The target was a lysozyme inhibitor LprI family protein from an unclassified Methylomonas, possibly a single domain of it.

Target sequence: MRALFFASLLFSYSRILLAESNCVVPNAHYEDIACAIEAFNSVEGQLNHTYKALFESMGSEDRAKLKEAQLAWVQFRDADTAFAYASSGEEGSLGALISTNHKLDITLERIKQLKGFAMDRTN

Starting nanobody, numbered sequentially along the chain: EVKLVESGGGLVQPGGSLRLSCAASGSTFGLKLTGWYRQTPGKQRDLVADITPSGSTNYGDSVKGRFTISRDNTKNTVYLQMNSLKPEDTAVYYCYGIRNYDRIYWGQGTQVTVSS

A model of the two together, with the target as the first chain:
């Protein structure tokens, strides 16, 4: 049972990727909800990679402070995204699009901030 | 996990009709949007239609007035009624579902061919 479900998911993902995602990753303002979510998932991966690299470059006291900051930021991101949805006055796919683009914007900004910290450490 | 299974594709003449079904199973709690994309090989995928749990709908410009999306909450199934079909509607139709606006699920696709 587990193997069959995994195989089906892998096949579906492969076909969808081939069928493309000609989703351009432009200014974090997608007009297509599937594109916006795919972009967010990619950018979330970049965030996690950037965070991990910075975390591993630090000593234990600095790691604790970074972790505390990141946890607070995640809480802010989720609350601000929920507010963007509520503030839009939209439901359905338009509301989803607005909130997902907002979440994407906040996440891209955080990556830039974390990279700034990493560059300071290498200098 | 959410699993989506499409059915109802096939060959139809121009002007004809088809009805696609997308049955959702697994952890369907938190699905915020369910709908259809379509894709012709070598082209970008097109949003066809989607529907919320409350029944709010959205349609792509090329299908407005010809296609109707609906849902049956008792069967966890979304339907796409496709009327006045044209050769340019020929594509693989993929059901999709969005959970919590951060996770997208895709069906396996069903072929629709409109040919005279």

Nothing was measured in a lab; every structure and outcome here came from computational prediction.

## Mutant 1

Four changes were made to the binder: K to I at position 32, S to K at 56, Y to T at 101 and I to G at 104. The mutant ranked better than the start and became the current lead.

In a shifted pose, I32 lay against target Y85 and A96, a nonpolar patch previously covered by binder Y101, whereas K32 had lacked a steady partner. T101 met target D78, and K56 hydrogen-bonded to the backbone of target E91. G104 traded packing against target A34 and I37 for a backbone hydrogen bond to target N41.

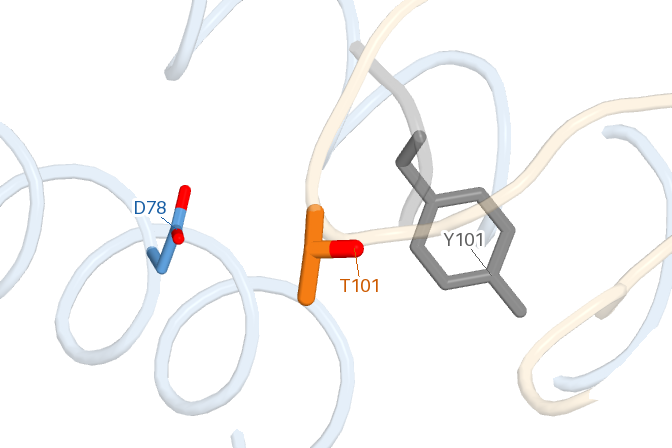
Y to T at position 101 near target D78, with the old binder overlaid on the new pose, the old side chain gray, the new one orange and the target blue. These views use one predicted model apiece and draw its polar contacts as dashes; only those that persist from model to model count as bonds in the text.

## Mutant 2

Changing I to V at position 98, N to S at 100 and D to G at 102 was computed to be favorable, and all three were carried forward.

Binder residue 98 moved from target I33 and I37 to target A96. The backbone hydrogen bonds of binder residues 100 and 102 switched from target K103 to target S99. Every side chain had shrunk, which may have helped CDR3 settle along that helix.

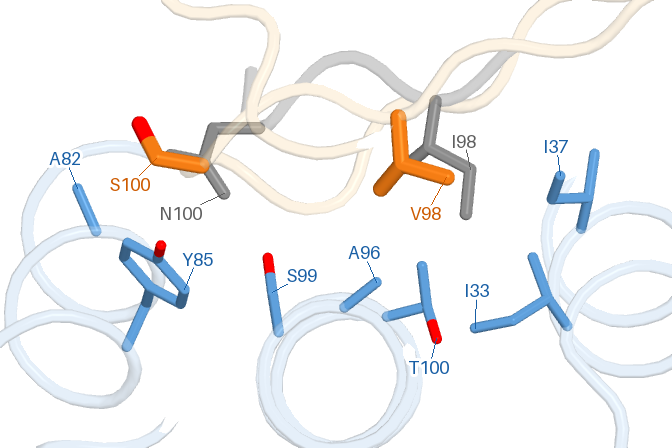
N to S at position 100 and I to V at 98, with target I33, I37, Y85, A96 and S99.

## Mutant 3

With I to K at position 32, T to I at 101 and G to L at 104, the binder ranked far worse than the current lead.

L104 reached target A34, I37 and E38, but the pose shifted. Binder residue 32 lost target Y85 and A96, and residue 101 lost target D78. Charged lysine was probably a poor match for the nonpolar patch, though it was not tested alone.

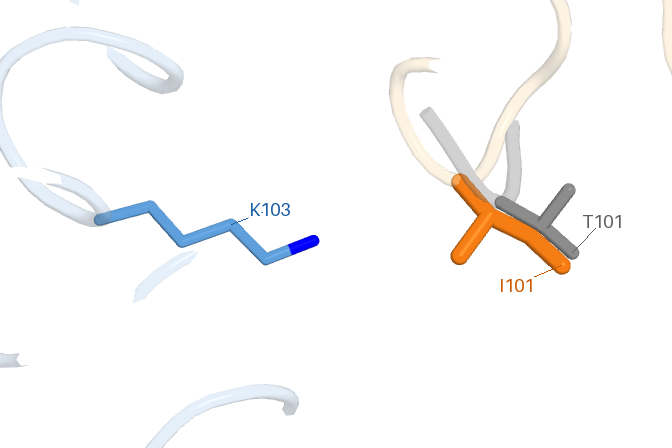
T to I at position 101 beside target K103, with the old binder overlaid on the new pose.

## Mutant 4

N to H at position 58, T to Y at 101 and G to E at 102 were together predicted to be very damaging.

Y101 still touched target D78, but the backbone hydrogen bond at binder position 102 moved from target S99 to K103. Binder S100 also lost its bond to target S99, suggesting that the larger residues had displaced the loop.

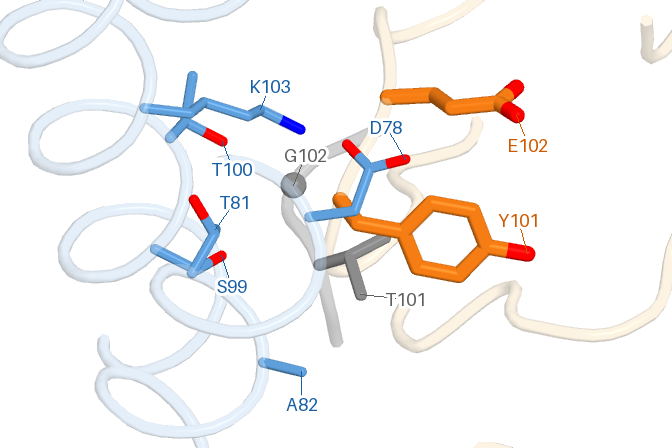
T to Y at position 101 and G to E at 102, with target D78, S99 and K103.

## Mutant 5

This mutant combined N to K at position 58, G to D at 102 and G to I at 104, and was far inferior by the score.

D102 formed a salt bridge with target K103, and I104 rested against target A34 and I37. However, the binder shifted and its I32 left target Y85 and A96. The new contacts apparently could not make up for that.

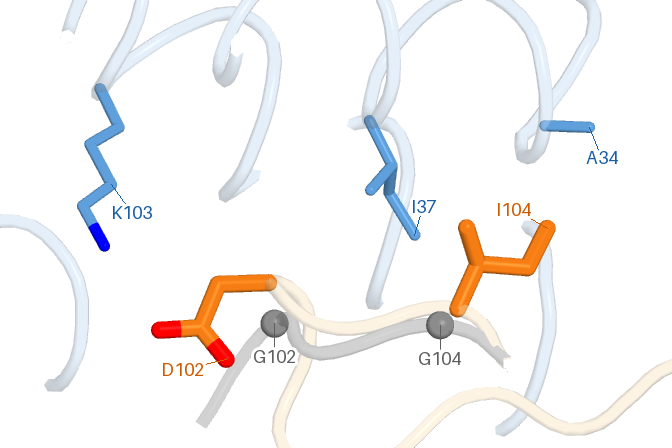
G to D at position 102 and G to I at 104 near target A34, I37 and K103, with the old binder overlaid on the new pose.

## Mutant 6

The changes were S to H at position 54, V to M at 98, G to L at 102 and R to D at 103. They were computed to be strongly unfavorable.

The mutant could not be placed reliably, so its contacts were unknown. In the current lead, R103 formed a salt bridge with target E44, which aspartate would be expected to repel. Added bulk may also have crowded CDR3.

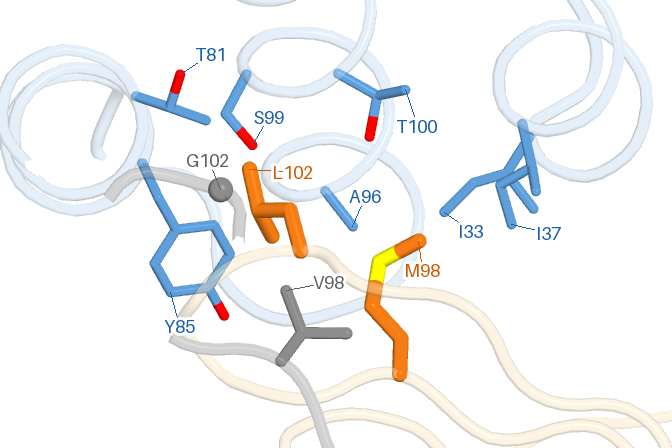
G to L at position 102 and V to M at 98, with target I33, I37, A96 and S99.

## Mutant 7

Changing T to N at positions 52 and 101, R to E at 103 and G to T at 104 gave a far worse ranking.

No dependable binding arrangement emerged. The changes put at risk binder T101's packing against target D78 and the charge pair with target E44, but the cause remained unresolved.

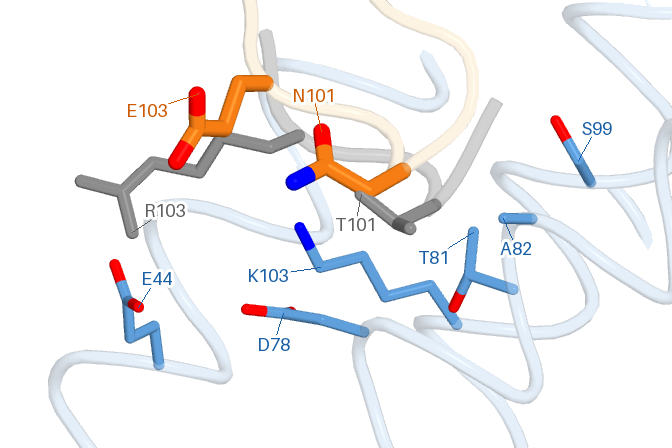
T to N at position 101 and R to E at 103, with target E44, D78 and K103.

## Mutant 8

Y to R at position 96, G to S at 97 and G to N at 102 were predicted to be highly damaging as a set.

The binder's placement became uncertain. Its Y96 had covered target I33 and its G97 had grazed target I37, so charge and extra polar bulk may have suited this greasy surface poorly.

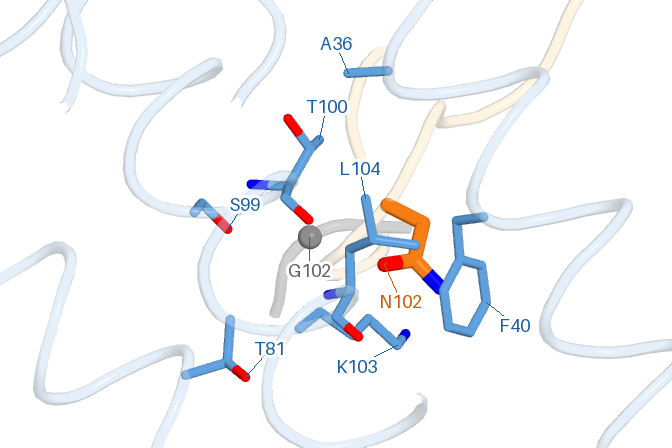
G to N at position 102 near target F40, S99, T100 and K103, with the mutant overlaid on the earlier pose.

## Mutant 9

A mutant carrying T to Y at position 52, S to G at 100, T to N at 101 and G to M at 102 ranked far below the current lead.

There was no trustworthy complex to inspect. Binder residues 100 to 102 had contacted target Y85, D78, S99 and K103, and replacing all three plausibly disrupted that fit.

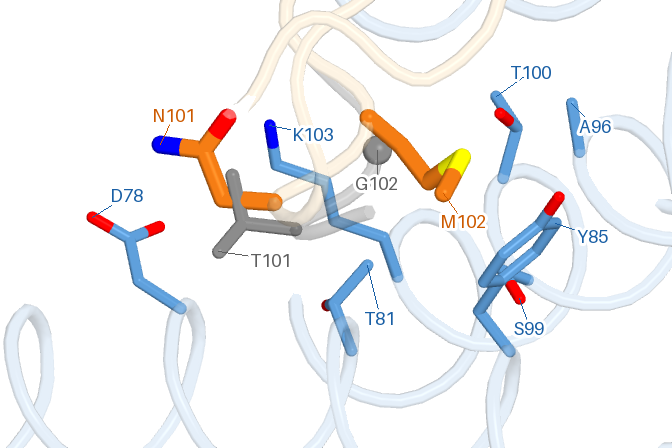
G to M at position 102 and T to N at 101, with target D78, Y85, S99 and K103.

## Mutant 10

S to R at position 54, Y to I at 96 and G to S at 104 made the binder markedly inferior by the score.

R54 turned a hydrogen bond with target E91 into a salt bridge, and S104 leaned on target I37. Meanwhile, binder residue 96 lost target I33, L33 lost target A96 and R103 lost target E44. These losses seemingly outweighed the gains.

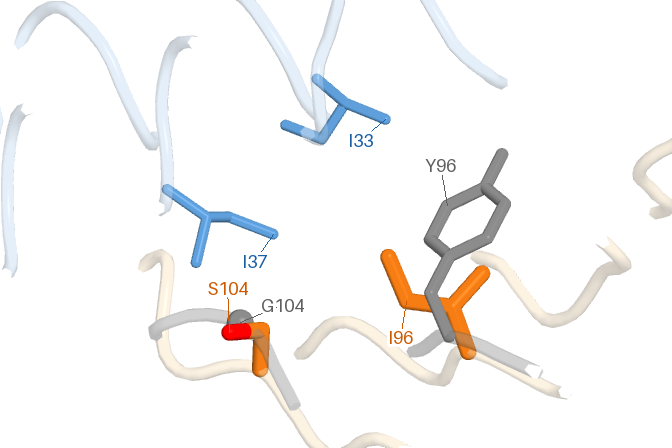
Y to I at position 96 and G to S at 104, with target I33 and I37.

## Mutant 11

T to M at position 34, R to T at 99 and R to S at 103 were predicted to be advantageous, and this mutant became the current lead.

S103 hydrogen-bonded to target K103 in place of the salt bridge with target E44, so that bridge was dispensable here. T99 kept the backbone bond to target S99, and binder residue 34 had no steady contact before or after. Removing two positive charges near a target lysine may have helped, but the contacts did not clearly explain the gain.

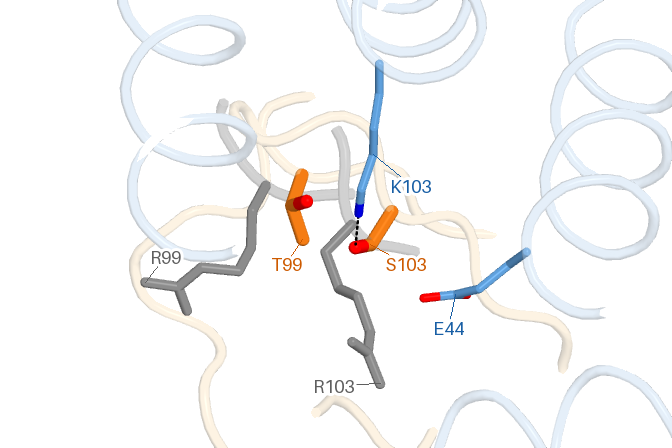
R to S at position 103 and R to T at 99, with target E44 and K103.

## Mutant 12

With D to Y at position 50, G to S at 102 and Y to T at 105, the mutant ranked far worse than the current lead.

Its docking was too uncertain to interpret. Binder D50 had only brushed target S93, and Y105 had no steady partner. G102 had bonded to target S99, possibly using a backbone shape that favors glycine, though a bulky Y50 could also have interfered.

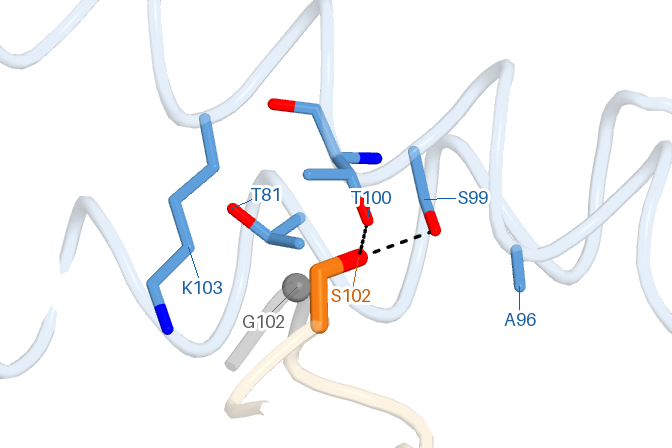
G to S at position 102, with target A96, S99, T100 and K103.

## Mutant 13

Changing I to M at position 32, S to L at 100 and T to L at 101 was computed to be very unfavorable.

No reliable pose was found. Binder I32 and S100 had shared target Y85, while T101 sat against target D78. Longer nonpolar side chains may not have fitted this partly polar site.

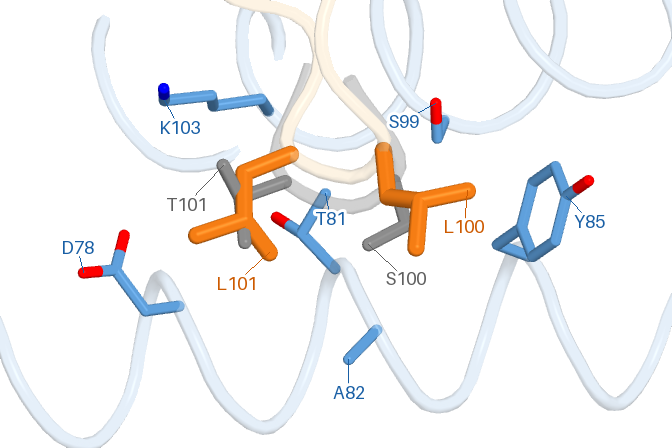
T to L at position 101 and S to L at 100, with target D78, Y85, S99 and K103.

## Mutant 14

I to L at position 32, N to T at 58 and T to H at 101 produced a far inferior score.

H101 preserved the contacts with target D78 and K103, and T58 remained marginal. L32 kept target Y85 but lost A96, and binder S100 came off target Y85. Side-chain shape may therefore have mattered at position 32, beyond hydrophobicity.

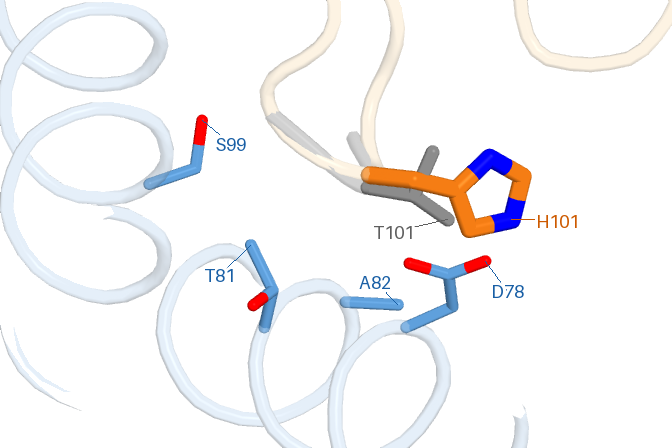
T to H at position 101, with target D78, T81, A82 and S99.

## Mutant 15

Together, S to D at position 54, S to G at 103 and Y to V at 105 were predicted to be severely damaging.

D54 put a negative charge beside target E91, replacing a hydrogen bond with likely repulsion. G103, lacking a hydroxyl, lost the bond to target K103. Binder position 105 still made no steady contact.

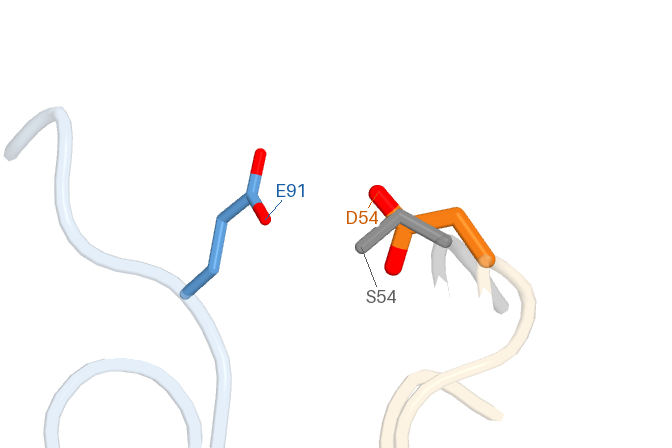
S to D at position 54 beside target E91.

## Mutant 16

The combination of L to S at position 33, T to V at 52 and S to G at 103 ranked far worse.

Binder L33 had spanned target G92, S93 and A96, whereas the shorter serine reached only G92. V52 gained packing against target E91, but binder residue 103 again lost its bond to target K103.

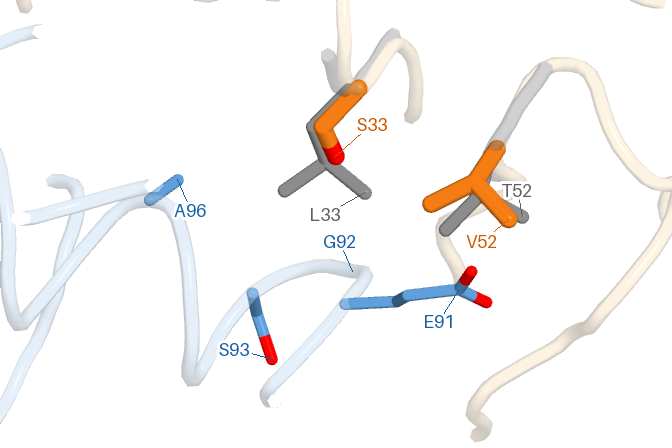
L to S at position 33 and T to V at 52, with target E91, G92, S93 and A96.

## What the predictions favored

Mutant 11, which also carried the changes from mutants 1 and 2, was the best overall. It ranked far better than the start, with moderate confidence in its predicted interface.

Final sequence: EVKLVESGGGLVQPGGSLRLSCAASGSTFGLILMGWYRQTPGKQRDLVADITPSGKTNYGDSVKGRFTISRDNTKNTVYLQMNSLKPEDTAVYYCYGVTSTGSGYWGQGTQVTVSS

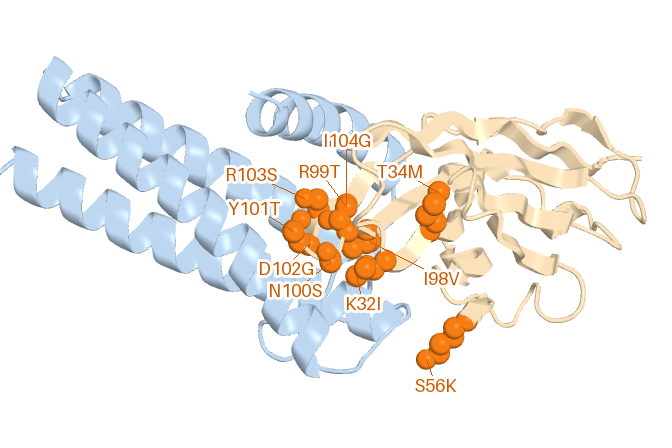
The final complex, with the target pale blue, the binder pale orange and side chains that differ from the start as orange spheres.

Changes always came in groups, so individual preferences are inferences. The predictions favored covering two largely nonpolar target patches. Binder I32 and L33 covered the region around target Y85, G92 and A96. Aromatic binder residues Y37, Y96 and W106 covered target I33, A34 and I37, and binder V98 bridged both patches.

They also favored a compact CDR3, with serine or threonine at positions 99, 100, 101 and 103 and glycine at 102 and 104. This loop bonded to target S99 and K103 mostly through backbone contacts. Further polar support came from binder S54 with target E91, Y37 with target D32, and R45 with target E38.

The predictions argued against enlarging binder positions 100 to 102 or 104, replacing the hydrophobic residues at 32, 33 or 96, and placing an acid beside target E91. New salt bridges did not rescue mutants that lost packing around target A96.